# Mutations in a minibinder against PilT

The target is the bacterial twitching motility protein PilT.

Target sequence: MRLLLDTSTFLWWITDSDRLSKKGRDLLAGGRHDVWFSAVSSWEIVIKAALGRVTLPRDSEHFIAEQISINAFQVLPIHLKHTLKVASLPSLHRDPFDRLLIAQALSEDFTILSGDSQVAAYPVPVVW

Starting binder sequence: GLRAEKKRLEKEFKKKEKAYNAKVKKLKKARKAAAEKGDEKAALKAFLEAVAKVKKPYRKIRQAYNRSIRRIDRLLAAQ

Structure prediction before any mutation:
Amino acid sequence: MRLLLDTSTFLWWITDSDRLSKKGRDLLAGGRHDVWFSAVSSWEIVIKAALGRVTLPRDSEHFIAEQISINAFQVLPIHLKHTLKVASLPSLHRDPFDRLLIAQALSEDFTILSGDSQVAAYPVPVVW
Amino acid sequence: GLRAEKKRLEKEFKKKEKAYNAKVKKLKKARKAAAEKGDEKAALKAFLEAVAKVKKPYRKIRQAYNRSIRRIDRLLAAQ
Repeated sequence: MRLLLDTSTFLWWITDSDRLSKKGRDLLAGGRHDVWFSAVSSWEIVIKAALGRVTLPRDSEHFIAEQISINAFQVLPIHLKHTLKVASLPSLHRDPFDRLLIAQALSEDFTILSGDSQVAAYPVPVVW
Repeated sequence: GLRAEKKRLEKEFKKKEKAYNAKVKKLKKARKAAAEKGDEKAALKAFLEAVAKVKKPYRKIRQAYNRSIRRIDRLLAAQ
């Protein structure tokens, strides 16, 4: 299964948070799935860290790169077609990071690993 | 045989997984205790550095295990 992490799932995985579901933990820990980290999530983390809304142990550039390497995640860049795909999404909520992530998942045929009910409301495969 | 070898590898890996989970659980407790003393950023940094030292070698062990299981499963399917 091709899994695309949302930002919260990434942060909960690296901190071993109890907020991560048992199923989500098993999918990530098993090593049998193709797990991707989106450039959308790095952008969201950088912005939120600068605003003081996410605490990082070091600068975001080194932190994110290190965690991607440690966890052997593949990186999904943002392509023009992803940004244009956002236009065809229903207007279900206003989070631009979530909406771009959903657009990427639809464009590249991913299942999103997310516990967010607002993400699950979109016509995209979601597991938790 | 191949089925017996698969069971042996699964048992060995389960022991390593259990040991890994115990190490991470201990680090999580240490992080919580350190954060309660009022230095949450330092506690997070120390936790992530310590977890990295345990997680990187464990990931390699899991990758090697997964490769061995996939190879055995392909050989069993070819019988």

All structures and binding effects described here are inferred by computation, and none has been measured.

## Arg70Asp

What does Arg70Asp, in the binder's second helix, do to the starting design? Predicted affinity rises sharply. Arg70 has no lasting partner, whereas Asp70 forms a salt bridge with PilT's Arg32. The binder also repositions, bringing its Leu48 against target Thr15 and drawing its Lys55 away from target Ile70 and Asn71. Replacing a positive charge with a negative one near an arginine plausibly explains the gain. This variant becomes the current lead.

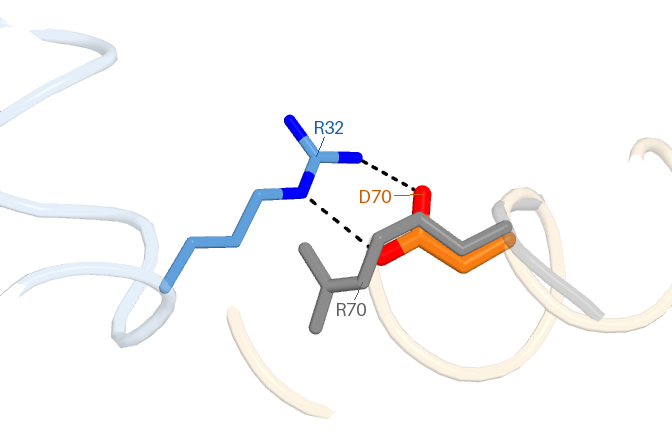
Arg70Asp beside target Arg32, with the old binder overlaid on the new pose, the old side chain gray, the new one orange and the target blue. Dashes in these pictures mark polar contacts in a single prediction; the discussion ignores those that don't recur across predictions.

## Val51Lys

How does Val51Lys, in the second helix, compare with the current lead? It comes out behind in the prediction and is set aside. Valine only grazes PilT's Ile14, while lysine hydrogen-bonds to the target backbone at Trp13 and Ile14. However, binder Leu44 and Leu48 lose their contacts with target Thr55 and Thr15, respectively. In this setting, the new bonds may not repay the lost packing.

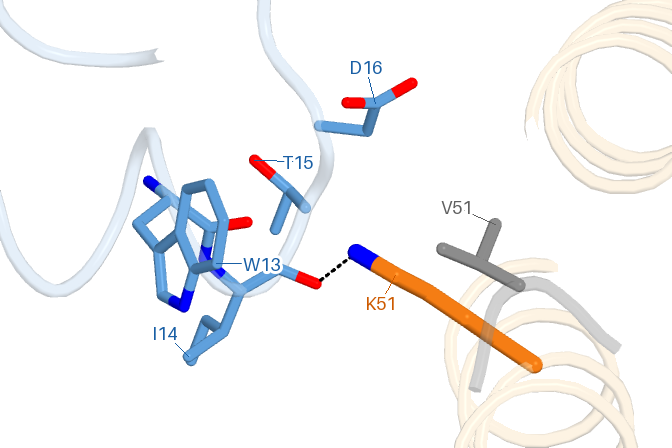
Val51Lys with target Trp13, Ile14, Thr15 and Asp16.

## Lys28Asn and Asp70Tyr

What happens when Lys28Asn is paired with Asp70Tyr? Predicted affinity falls steeply, and the current lead stays. In that lead, Lys28 on the first helix bonds to the backbone of PilT's Asp16 and pairs with its Asp18, while binder Asp70 pairs with target Arg32. Neutral side chains cannot keep either salt bridge, a likely cost, though the variant cannot be placed reliably on PilT.

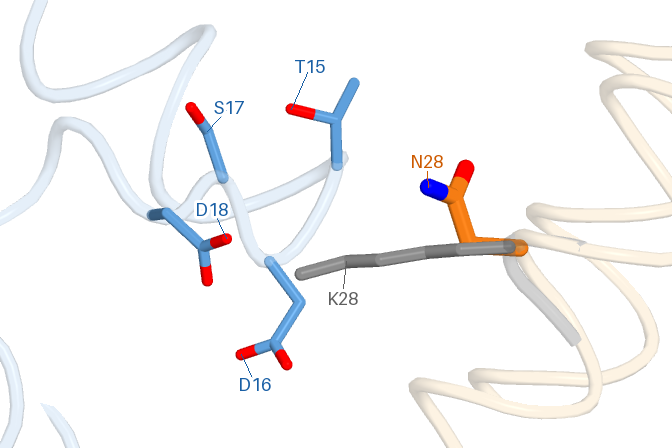
Lys28Asn overlaid on the earlier pose, near target Asp16 and Asp18.

## Tyr20Arg and Asn66Ser

Does combining Tyr20Arg with Asn66Ser matter? The pair is computed to be strongly unfavorable and is dropped. Tyr20, on the first helix, only brushes PilT's Asp16, but Asn66, on the second, hydrogen-bonds to PilT's Arg32 and Gly30 backbone. Serine may be too short to reach both, but the variant's binding geometry is uncertain and either mutation could be responsible.

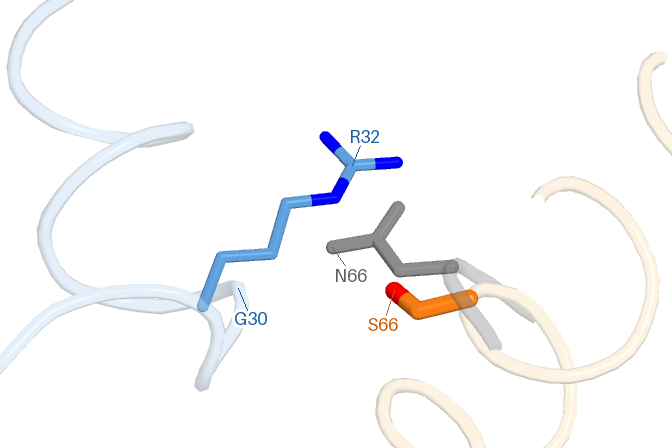
Asn66Ser overlaid on the earlier pose, with target Gly30 and Arg32.

## Arg59Ala

What follows from Arg59Ala, midway along the second helix? The variant is expected to be a much weaker binder and is not kept. In the current lead, Arg59 lies against PilT's Trp13 and hydrogen-bonds to its Leu28 backbone. Alanine lacks that reach and bonding ability, and no dependable complex emerges, suggesting that this particular pose leans on the arginine.

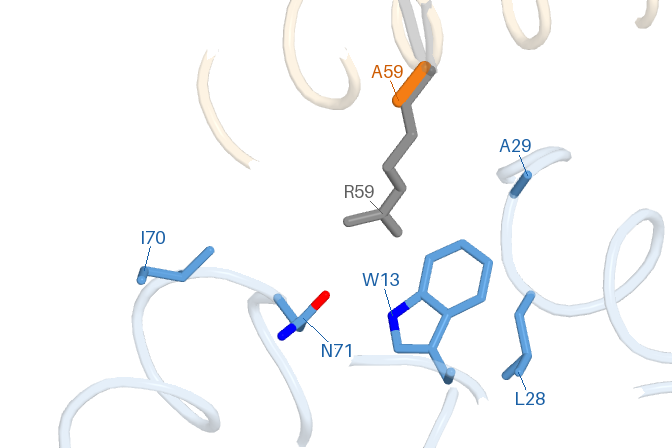
Arg59Ala overlaid on the earlier pose, near target Trp13, Leu28 and Ile70.

## Lys41Leu and Lys45Tyr

How do Lys41Leu and Lys45Tyr fare early in the second helix? They come out far behind in the prediction and are discarded. Lys41 skims PilT's loop from Thr55 to Pro57, and binder Lys45 rests on that proline. A bulky ring at position 45 may fit the loop poorly, although the variant's placement is too doubtful to tell.

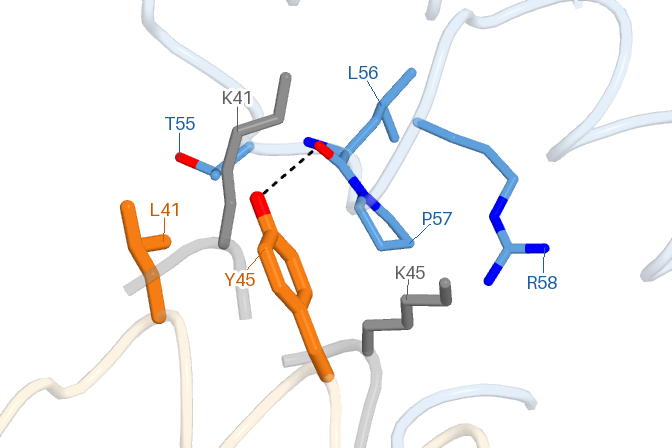
Lys41Leu and Lys45Tyr beside target residues Thr55 to Arg58.

## Lys28Arg and Phe47Gln

What about Lys28Arg together with Phe47Gln? Predicted affinity decreases greatly, so neither is retained. Arginine preserves the charge that Lys28 offers PilT's Asp18, but glutamine removes the aromatic ring resting on target Thr15. Lost nonpolar contact is one possible cause, with no trustworthy bound structure to confirm it.

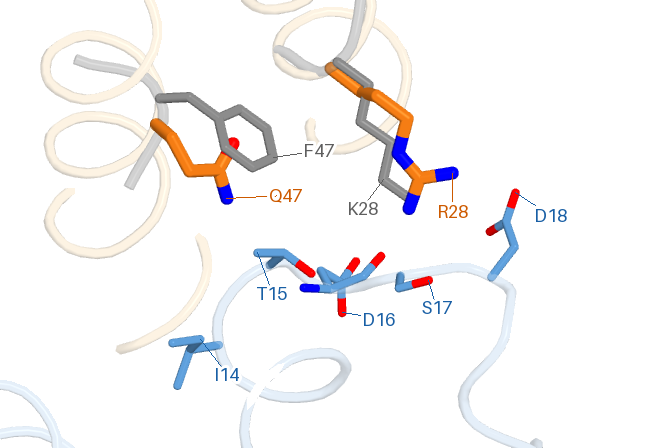
Lys28Arg and Phe47Gln overlaid on the earlier pose, with target residues Ile14 to Asp18.

## Val51Lys and Gln63Asp

What does Val51Lys do in the company of Gln63Asp? The combination is computed to be favorable and becomes the current lead. Lys51 hydrogen-bonds to the backbone of PilT's Ile14, while Asp63, farther along the second helix, gives up glutamine's contacts with target Gly30 and Gly31. The binder resettles, its Lys41 meeting target Thr55 and Pro57 and its Lys55 bonding to target Asn71. Since Val51Lys alone falls behind, Asp63 appears to tip the balance, though it has no direct contact to explain how.

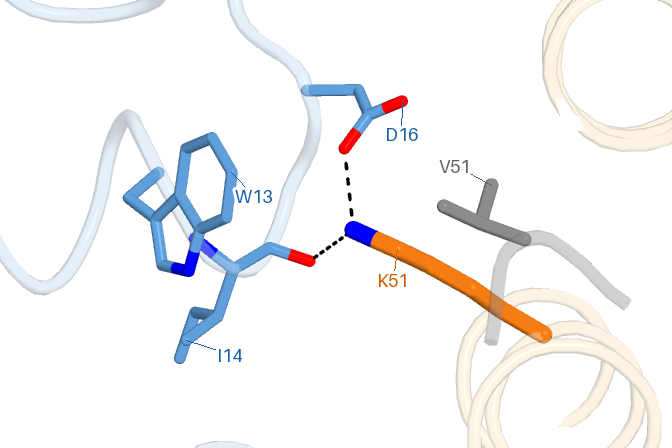
Val51Lys with target Trp13, Ile14 and Asp16.

## Arg31Leu and Leu44Pro

Where do Arg31Leu and Leu44Pro leave the design? A much weaker binder is expected, and the current lead stands. Arg31, on the first helix, hardly reaches PilT's Thr15, while binder Leu44 sits against target Pro57. Proline lacks the backbone hydrogen a helix needs and may distort the second helix, but the variant has no well-defined bound position to inspect.

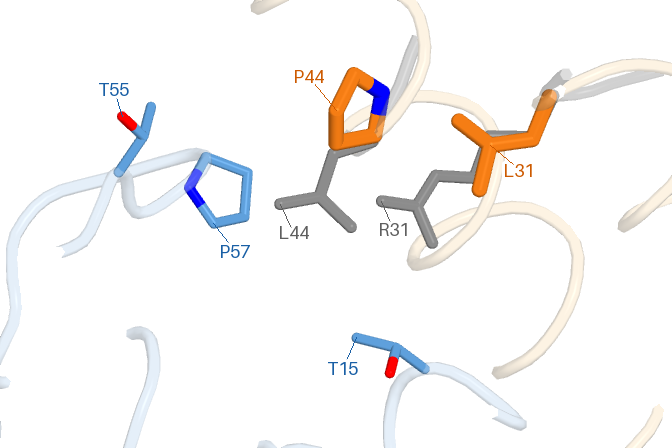
Arg31Leu and Leu44Pro with target Thr15, Thr55 and Pro57.

## Ile69Val

Does Ile69Val, late in the second helix, make a difference? Predicted affinity is essentially unchanged, and isoleucine stays. Its glancing contact with PilT's Arg32 disappears with the shorter valine, so that contact probably contributes little.

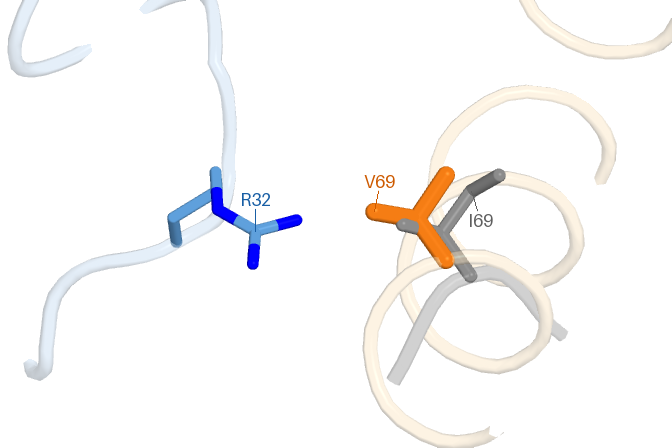
Ile69Val beside target Arg32.

## Lys41Ala and Ile69Lys

How does the binder respond to Lys41Ala with Ile69Lys? Predicted affinity decreases, and both are left out. Alanine scarcely reaches PilT's Thr55 and Pro57, which the long lysine covers. Binder Lys69 finds no regular partner, and nearby Asn66 loses its packing against target Arg32. Either reduced loop contact or added positive charge near that arginine could be the cost.

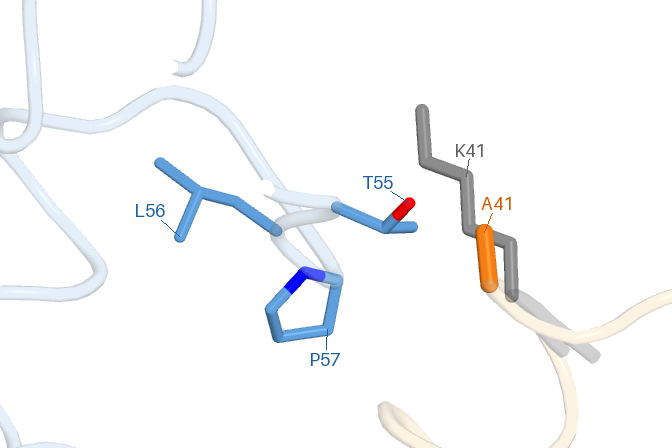
Lys41Ala with target Thr55, Leu56 and Pro57.

## Arg31Pro and Asn66Val

What is the effect of Arg31Pro plus Asn66Val? It is computed to be highly unfavorable, leaving the current lead in place. Val66 still touches PilT's Arg32 but cannot make asparagine's hydrogen bonds to it or to the target's Gly30 backbone. Pro31 loses a faint contact with target Thr15 and may bend the first helix. Both mutations could contribute.

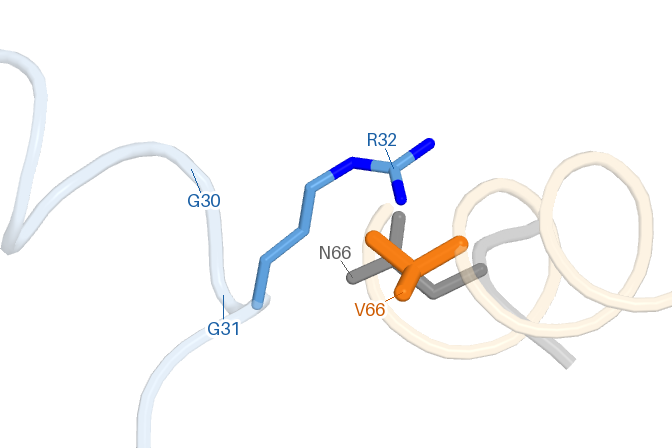
Asn66Val with target Gly30, Gly31 and Arg32.

## Lys45Val and Arg59Ala

What happens when Lys45Val accompanies Arg59Ala? Predicted affinity increases, making this the current lead. Val45 keeps the contact with PilT's Pro57. Arg59 by now bonds to the backbone of target Ile70, and Ala59 trades that bond for nonpolar contact with the same residue. Binder Leu44 moves from target Pro57 to Thr55, while binder Phe47 and Leu48 gain target Asp16 and Thr15, respectively. Arg59's changed role may explain why it can now be spared, although Val45 could also be compensating.

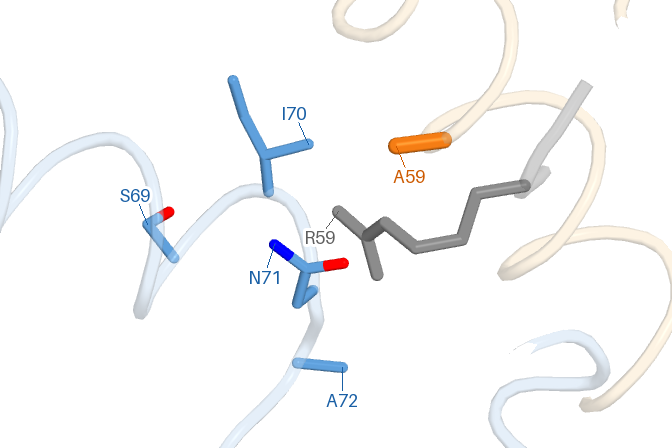
Arg59Ala with target residues Ser69 to Ala72.

## Lys28His

How does Lys28His compare? It comes out about level in the prediction, so lysine remains. Both side chains lie against PilT's Asp16 and hydrogen-bond to it, which suggests that histidine can fill the same role.

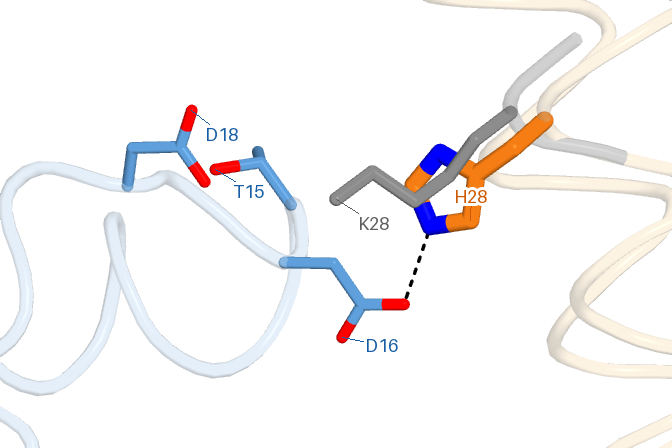
Lys28His with target Thr15, Asp16 and Asp18.

## Lys55Thr and Asp70Glu

What do Lys55Thr and Asp70Glu change? Predicted affinity holds roughly steady, and neither is adopted. Thr55 still touches PilT's Ile70 but loses the hydrogen bond to its Asn71. Binder Glu70 gives up the salt bridge to target Arg32, which binder Asn66 also releases, while binder Arg62 gains target Gly31. The contacts do not explain why these losses cost so little.

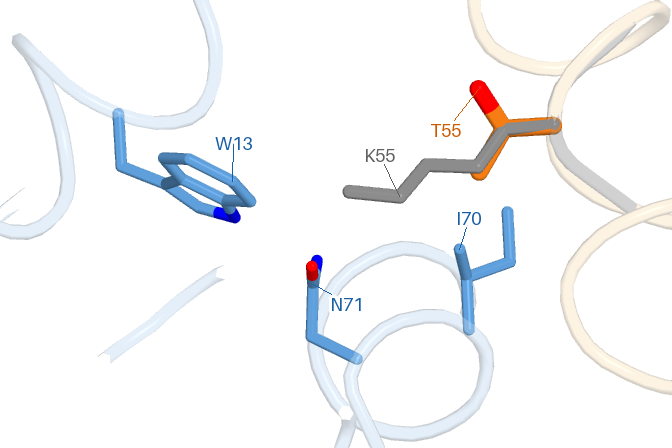
Lys55Thr with target Trp13, Ile70 and Asn71.

## Val45Trp

What does Val45Trp bring? Predicted affinity falls sharply, and valine is retained. Tryptophan still meets PilT's Pro57, but binder Leu48 and Glu49 lose that proline, and binder Leu44 loses target Thr55. The large ring seems to hold its neighbors away from the loop.

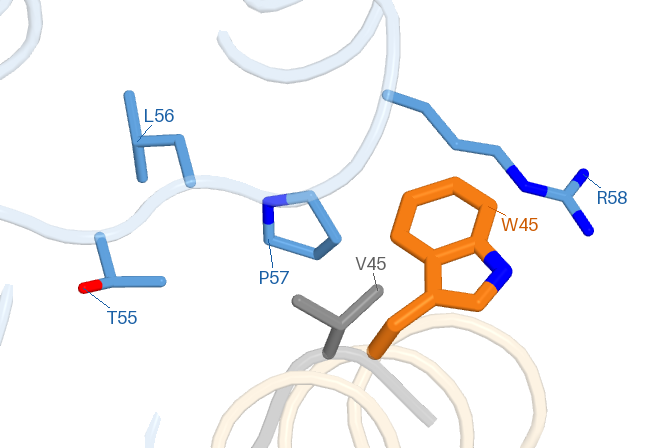
Val45Trp beside target residues Thr55 to Arg58.

## Leu44Pro and Lys51Arg

How do Leu44Pro and Lys51Arg perform together? The variant comes out far behind in the prediction and is dropped. Arg51 keeps the backbone bond to PilT's Trp13 and adds one to its Ile14. Pro44, however, loses leucine's contacts with target Thr15 and Thr55, and binder Lys41 also leaves the latter. Proline is the likelier culprit, though it is not tested alone.

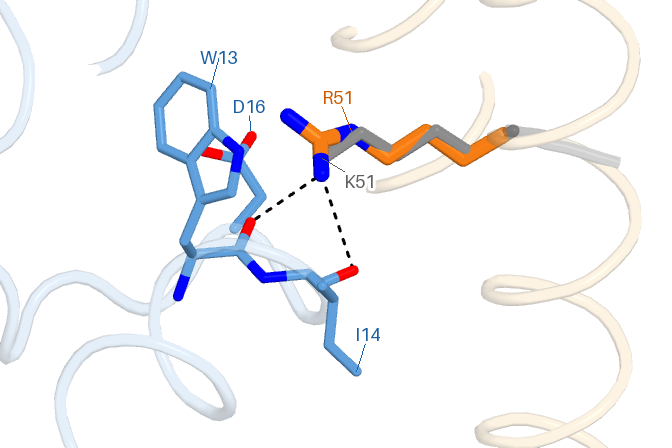
Lys51Arg with target Trp13, Ile14 and Asp16.

## Val24Tyr and Val45Gly

What results from Val24Tyr with Val45Gly? This variant is expected to be a far weaker binder and is not carried forward. Tyrosine adds bulk where the first helix just reaches PilT's Asp16. Glycine removes the side chain facing target Pro57 and may loosen the second helix. Without a credible bound arrangement, both explanations remain tentative.

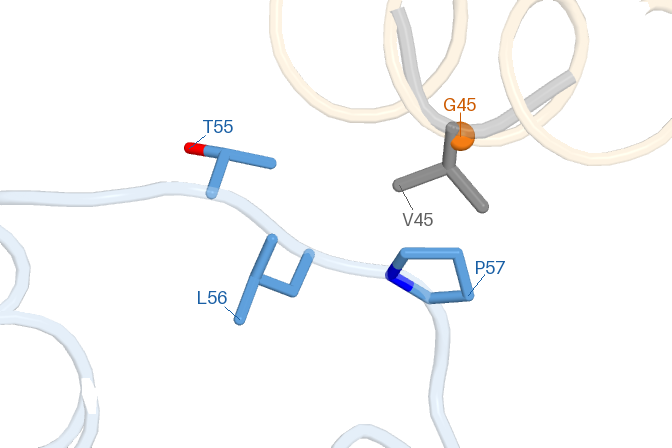
Val45Gly overlaid on the earlier pose, with target Thr55, Leu56 and Pro57.

## Asn21Phe and Lys51Val

Where do Asn21Phe and Lys51Val stand against the current lead? They are computed to be unfavorable and are not kept. Position 21, on the first helix, stays clear of PilT with either residue, while Val51 forfeits lysine's bond to the backbone of target Trp13. That lost bond is the more apparent explanation.

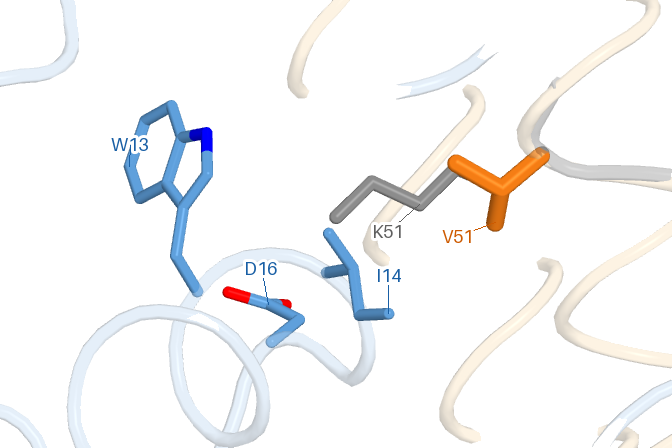
Lys51Val with target Trp13, Ile14 and Asp16.

## What PilT wants from a binder

The best design overall carries Lys45Val, Val51Lys, Arg59Ala, Gln63Asp and Arg70Asp. Its interface is modelled with confidence, and it is expected to be a much stronger binder than the start.

Final binder sequence: GLRAEKKRLEKEFKKKEKAYNAKVKKLKKARKAAAEKGDEKAALVAFLEAKAKVKKPYAKIRDAYNRSIDRIDRLLAAQ

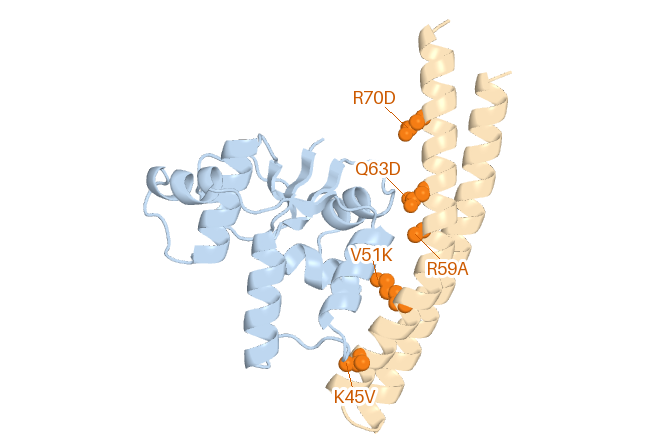
The final complex, with PilT pale blue, the binder pale orange and the mutated side chains as orange spheres.

The predictions favor an interface carried mainly by the binder's second helix. Near PilT's Gly30 to Arg32 loop, they favor an acidic residue at binder position 70, the clearest single gain, and a hydrogen-bonding asparagine at 66. Toward PilT's Thr15, Thr55 and Pro57, they favor nonpolar Leu44, Phe47 and Leu48, with a compact valine at 45 and a long lysine at 41.

Between these patches, binder Lys51 bonds to the target backbone, and binder Lys55 and Ala59 rest on PilT's Ile70. Lys51 and Ala59 depend on context, each coming out ahead only alongside another mutation. On the first helix, either lysine or histidine at 28 suits PilT's Asp16.

The predictions argue against arginine at binder position 70 and tryptophan at 45. Less directly, through paired mutations, they also discourage proline within either helix, glycine or tyrosine at 45, and glutamine at 47.